Substitutions in a minibinder against 4-hydroxybenzoyl-CoA thioesterase

The binder covers a patch of β-strands and neighbouring loops on 4-hydroxybenzoyl-CoA thioesterase, where hydrophobic side chains lie among charged ones. All structures and changes in binding described here come from computation, and none has been measured.

Target sequence: MRSNEHVERAVICPVPLRWGDMDPYGHVNNVEVIRVLEEARIAAFGVPVGTGEQVVPARIPLFSVLPEGTQALIAEHRVKYLRPLEYRNVPVEVRVWVVSAKAATLVLGFEILDAHDCAACVRAQTQLAFFIPESRTVLRLTREQRELLEPHTAPSPF

Starting binder: GEIARIAAQRIKNNREFLKNSDPDENEPVARVLLQGMRMELSAIPGVTRGETDAAVAYAGRAMQELINQ

Modelled complex:
Amino acid sequence: MRSNEHVERAVICPVPLRWGDMDPYGHVNNVEVIRVLEEARIAAFGVPVGTGEQVVPARIPLFSVLPEGTQALIAEHRVKYLRPLEYRNVPVEVRVWVVSAKAATLVLGFEILDAHDCAACVRAQTQLAFFIPESRTVLRLTREQRELLEPHTAPSPF
Amino acid sequence: GEIARIAAQRIKNNREFLKNSDPDENEPVARVLLQGMRMELSAIPGVTRGETDAAVAYAGRAMQELINQ
């Protein structure tokens, strides 16, 4: 991260860790980082219509305004491990923001923060595409949907 | 058959997007379309892994040709 612009635009999502997430070296297993990013994404954007019950408003309520049945599918994760992620028996805070929103793809940025000193332990980027199973087509985001994302848009964490 | 129809529909229904999109979008979209096709075919009873692999390879080549236009 070259600047702190993302700090002002990101939403902060607390994600519980599990004691079993630790690896033999006493730190959160690198594999479990992907699960943490997924939980943060759902906390930030909400559950897609028809995939669960959204009882608390999402921070960036994009998924609730997509057509029912729309799938957000992962095209790519990029993950940089800056320092070991410690298990401290409290939720970790994850910064979630939008790197880019194009016609049919969305790129999200993430930082997972240490619970004690708030330093970034992990930086990541996830590219999503939106897909309509019934018609077997990609879903194009509308201008209105992309505008929901603009206040949360900041540069890539890489 | 059904396998060929599913592959053809994914190619046909997304043809214009793949031809005219930003290269930074159309390749990830192609990957997602192929991933979704693999998932769909794998759920059909009686479809072998070999049949799924062949269909995904065919659709992948067709989508890459569209992207390269």

The 69-residue binder has three helices. Helix 2 lies across target L73, A129, F131 and V138, between K102 at one end and R136 at the other, and helix 1 runs past R136 to R140. Below, residues numbered above 70 belong to the target and all others to the binder. Each mutant is made from, and compared with, the best design so far, called the template.

1. E25→Y + E40→Y is expected to reduce affinity sharply. In the template, these helix 2 glutamates hydrogen-bond to the target's A103–T105 loop and form a salt bridge with R136, respectively. The mutant has no reliable pose, perhaps because bulky, neutral rings cannot replace the carboxylates. The template is kept.

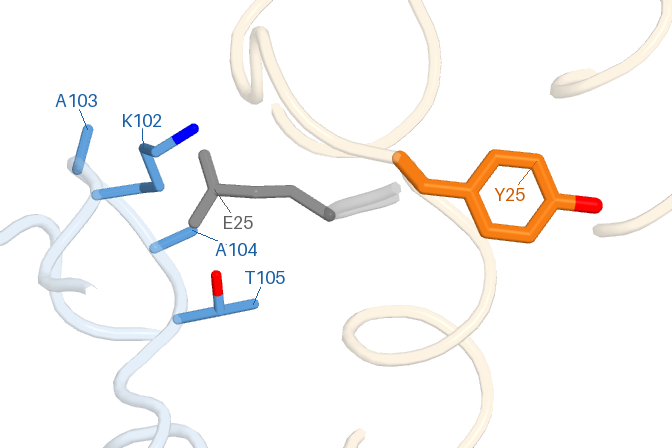
E25→Y beside target K102, A103, A104 and T105, with the old side chain gray, the new one orange and target residues blue. Throughout, dashed lines are the polar contacts of just the one model drawn; the text counts only contacts that most of the models share.

2. M39→R + T52→I is expected to be a stronger binder and becomes the template. In helix 2, R39 grazes target L73, where methionine made no lasting contact. Position 52, in helix 3, stays off the interface, and binder R31 loses its salt bridge to target E76. These contacts do not explain the gain.

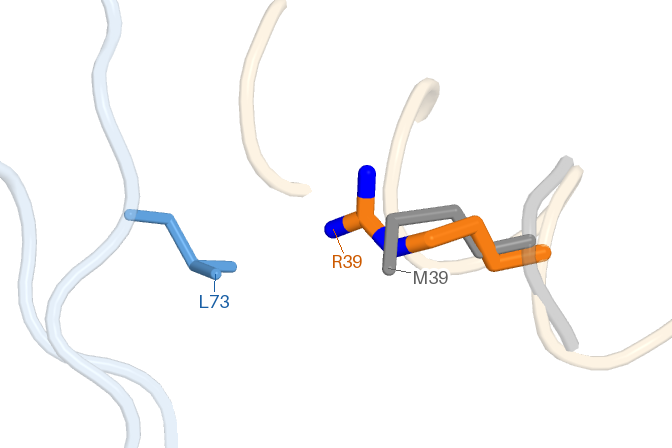
M39→R beside target L73.

3. Q9→L + L33→I leaves predicted affinity about level and is not retained. In helix 1, L9 trades a hydrogen bond to target R136 for nonpolar contact, while I6 loses touch with that arginine. In helix 2, I33 rests against F131 and V138 as leucine did, suggesting that either aliphatic shape suits this patch.

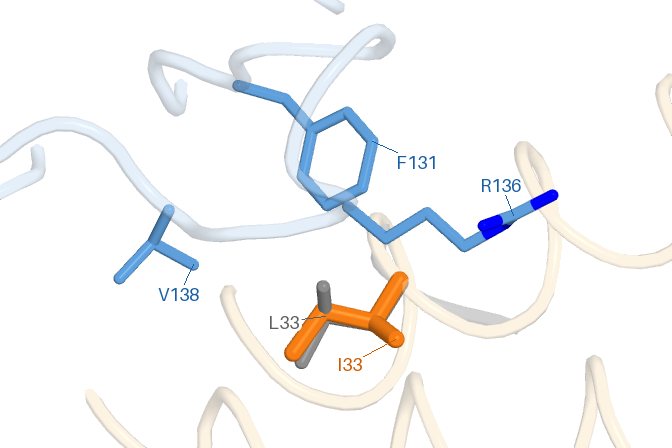
L33→I beside target F131, R136 and V138.

4. I6→Q + V32→F scores far below the template and is discarded. I6 lay against target R136, and V32 nestled among L73, A75 and A129. No dependable pose emerges. Phenylalanine may be too large for valine's place, although the loss of hydrophobic contact at position 6 could also matter.

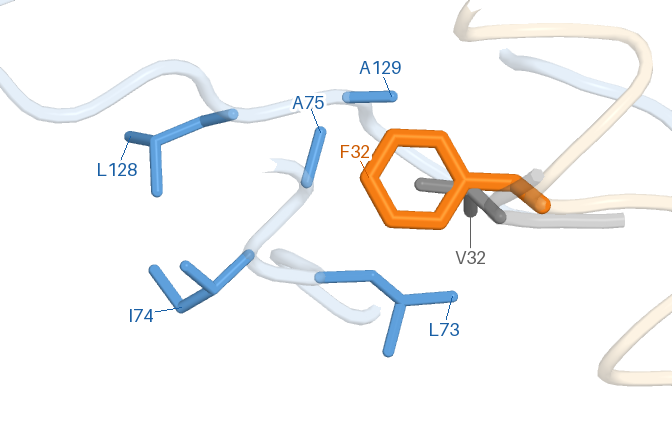
V32→F beside target L73, I74, A75, L128 and A129.

5. R31→Q + E40→Q is much less likely to bind, by the model, and the template stands. R31, in helix 2, only brushed target A75, E76 and Q127, whereas E40 paired with R136. The mutant cannot be placed with confidence, and the lost negative charge is the likelier cause.

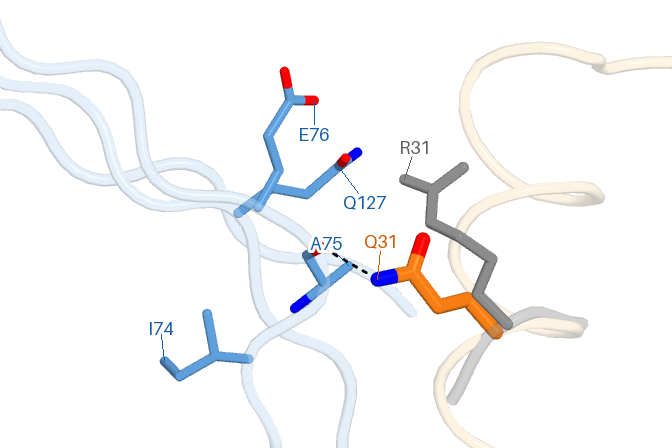
R31→Q beside target I74, A75, E76 and Q127.

6. With R10→Y + N20→D, predicted affinity increases greatly, and both substitutions are carried forward. In helix 1, Y10 keeps the contacts with target F131 and R136 but no longer sets one positive charge beside another, a plausible source of the gain. Loop position 20 makes no persistent contact in either form. Helix 2 gains contacts with Q71, I74 and T137, while helix 1 gives up some along R136–V138.

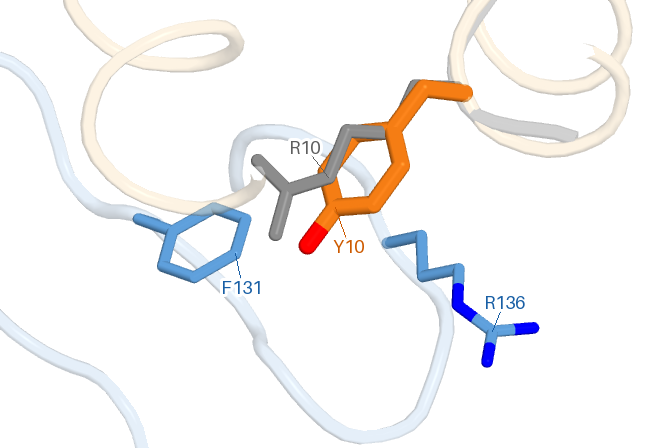
R10→Y beside target F131 and R136.

7. Q9→W + E40→Q is expected to be a far weaker binder and is dropped. W9 leans on target R136, which glutamine scarcely reached, and I6 loses that contact. Q40 offers R136 a hydrogen bond in place of the salt bridge. As in mutant 5, a neutral amide appears a poor replacement, though the tryptophan may contribute.

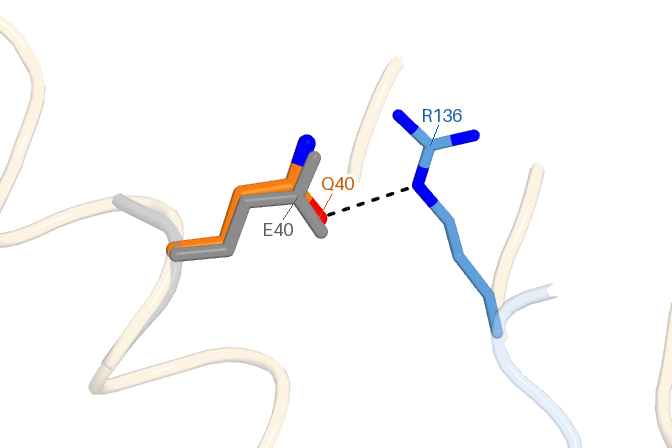
E40→Q beside target R136.

8. M37→L + R39→M makes little difference to predicted affinity, so the template remains. Position 37, in helix 2, stays clear of the target. M39 exchanges a hydrogen bond to target Q71 for packing against L73, and binder N14 regains a hydrogen bond to the V138 backbone. Arginine seems dispensable here.

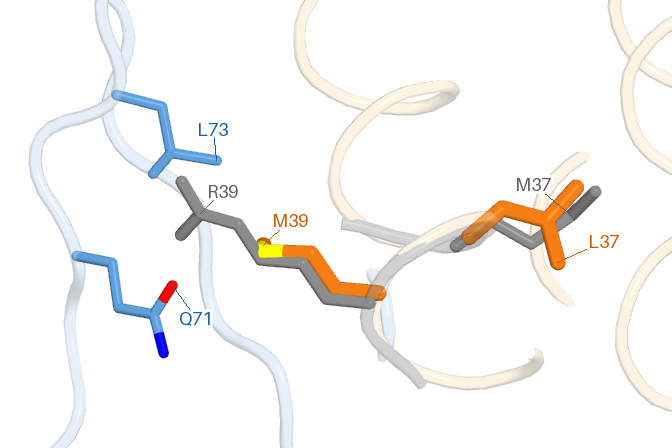
R39→M + M37→L, shown with target Q71 and L73.

9. R5→N + D22→K scores about the same as the template and is not adopted. Position 5, in helix 1, has no regular target partner before or after. Reversing the charge at loop position 22 removes a salt bridge to target K102, which apparently adds little, perhaps because binder D24 also pairs with that lysine.

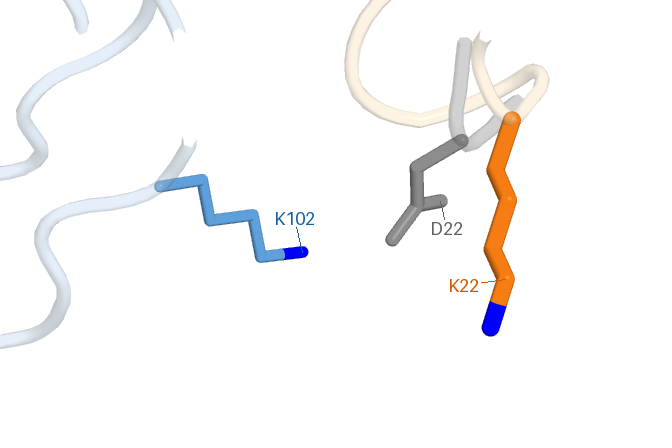
D22→K beside target K102.

10. For V32→Y + E40→D, predicted affinity decreases steeply, and neither substitution is kept. Y32 adds contact with target I74 and a hydrogen bond to the A75 backbone, and D40 still pairs with R136. However, the binder loses the D24–K102 salt bridge, E25's bond to the T105 backbone and L33's contact with T137. The larger ring or the shorter acid may shift helix 2.

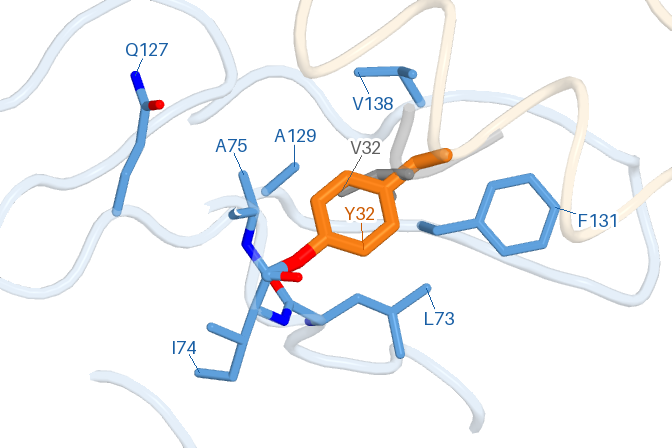
V32→Y beside target L73, I74, A75, Q127, A129, F131 and V138.

11. D24→S + E25→K is expected to reduce affinity, leaving the template in place. At the start of helix 2, S24 gives up the salt bridge to target K102, and D22 loses its own. K25 still touches K102 but forms none of glutamate's hydrogen bonds to A103–T105. A lysine cannot accept hydrogen bonds from backbone amides, which may account for part of the decline.

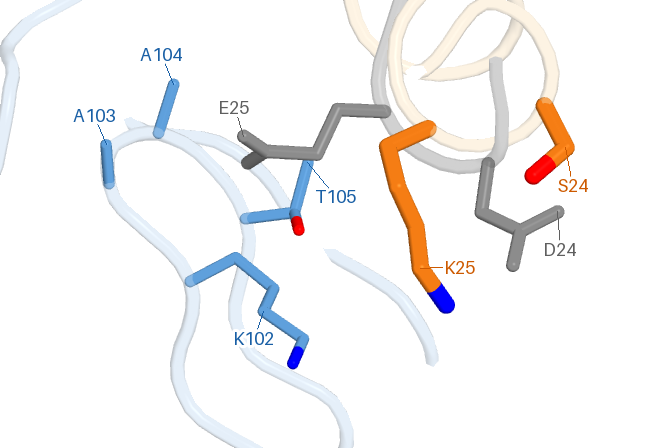
E25→K + D24→S beside target K102, A103, A104 and T105.

12. N14→F + M63→F scores above the template and replaces it. Neither phenylalanine, in helix 1 or helix 3, makes sustained target contact. N14's hydrogen bond to the R136 backbone and its packing against T137 pass to binder N13, and Q9 settles against R136. The benefit may be indirect, perhaps through better packing within the binder.

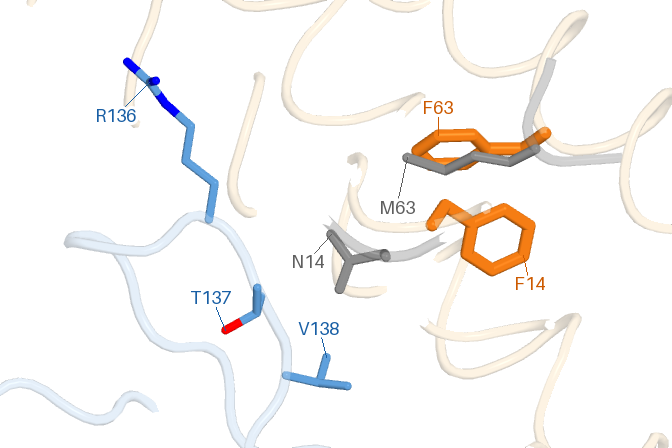
N14→F + M63→F, shown with target R136, T137 and V138.

13. Y10→E + N13→D is expected to reduce affinity severely and is set aside. E10 gains a salt bridge to target R136 but loses the ring's packing there and on F131. D13 loses asparagine's contact with T137 and its hydrogen bonds to the S135 and R136 backbone, which a carboxylate cannot donate. I6 and Q9 also leave R136. New charge pairs, including D20–R140, apparently cannot compensate.

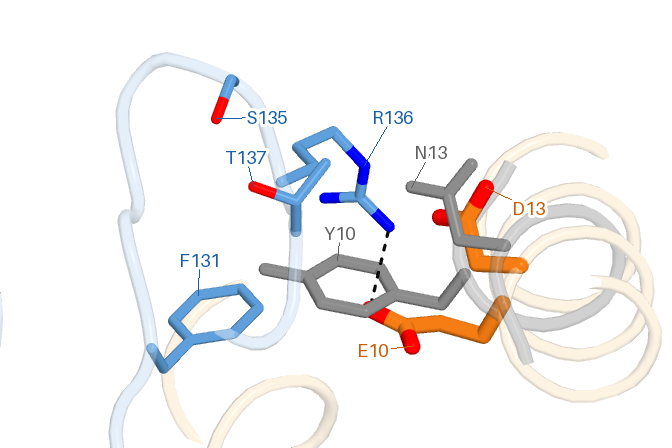
N13→D + Y10→E beside target F131, S135, R136 and T137.

14. Y10→R + D20→N, which reverses mutant 6, scores well below the template, by a large margin, and is not kept. R10 again puts positive charge next to target R136, and it loses contact with F131. Position 20 hydrogen-bonds to R140 through its backbone either way, so position 10 is the more probable cause.

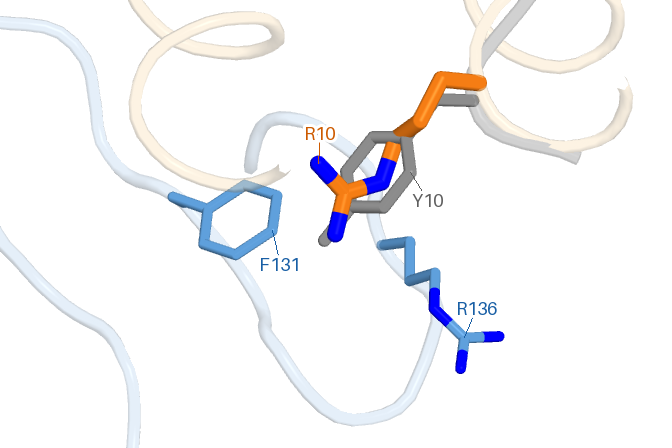
Y10→R beside target F131 and R136.

15. D22→A + R31→Q is about as likely to bind as the template, by the model, and is not carried forward. A22 loses the salt bridge to target K102, and Q31 loses arginine's packing and hydrogen bond at A75. D24 and E25 gain some packing on the K102 loop. This tolerance points further to E40→Q as the liability in mutant 5.

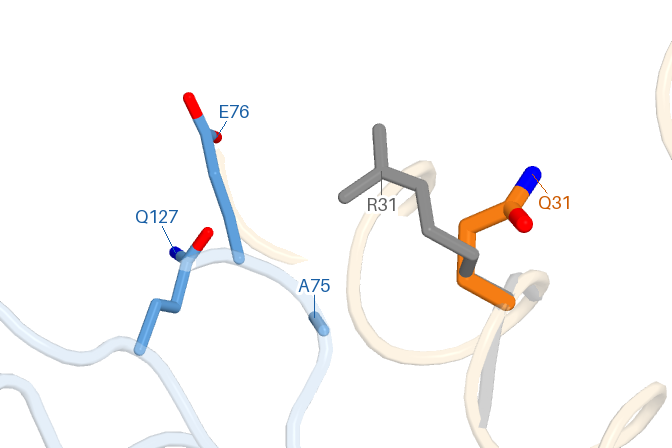
R31→Q beside target A75, E76 and Q127.

16. E25→R + E40→W is expected to be a much weaker binder, and the template is unchanged. The substitutions remove the carboxylates that engaged target A103–T105 and R136, and R25 would bring positive charge close to K102. As with mutant 1, no trustworthy pose results.

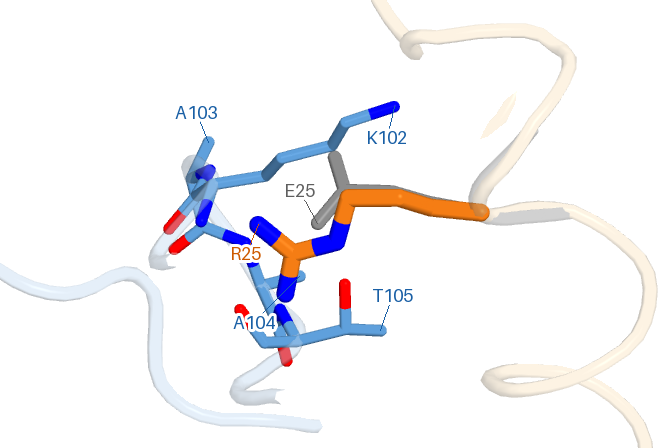
E25→R overlaid on the template's pose, beside target K102, A103, A104 and T105.

The best design is mutant 12, which carries R10→Y + N14→F + N20→D + M39→R + T52→I + M63→F. It scores far above the starting binder, and its interface is predicted with confidence.

Final binder: GEIARIAAQYIKNFREFLKDSDPDENEPVARVLLQGMRRELSAIPGVTRGEIDAAVAYAGRAFQELINQ

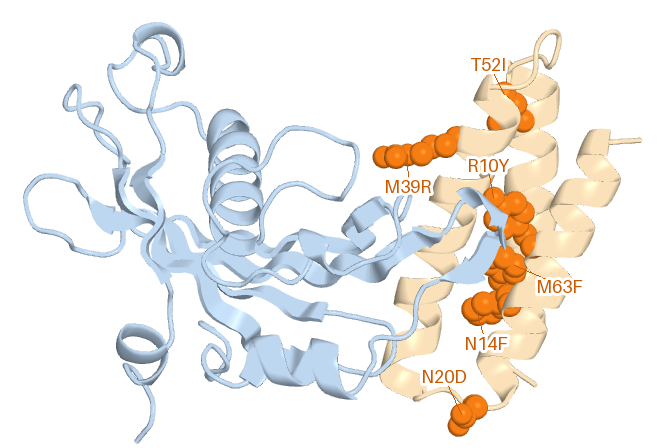
The final complex, with the target pale blue, the binder pale orange and side chains that differ from the start as orange spheres.

Because substitutions came in pairs, preferences at single positions are inferences. The predictions favor a glutamate at each end of the helix 2 contact: E25 to accept hydrogen bonds from the target's A103–T105 loop, and E40 to pair with R136. Every mutant that replaces either scores lower, even with aspartate at 40. Between them, the model prefers a compact valine at 32 against L73, A75 and A129, and leucine or isoleucine at 33 against F131 and V138.

In helix 1, the predictions favor an uncharged aromatic residue such as tyrosine at 10, against F131 and R136, and a hydrogen-bond donor such as asparagine at 13, facing the target backbone. I6 and F17 supply further packing, while positions 5, 22, 31, 37 and 39 appear tolerant. The changes to avoid are rings at 32, either charge at 10, positive charge at 25, and polar contacts bought at the cost of existing packing and backbone hydrogen bonds.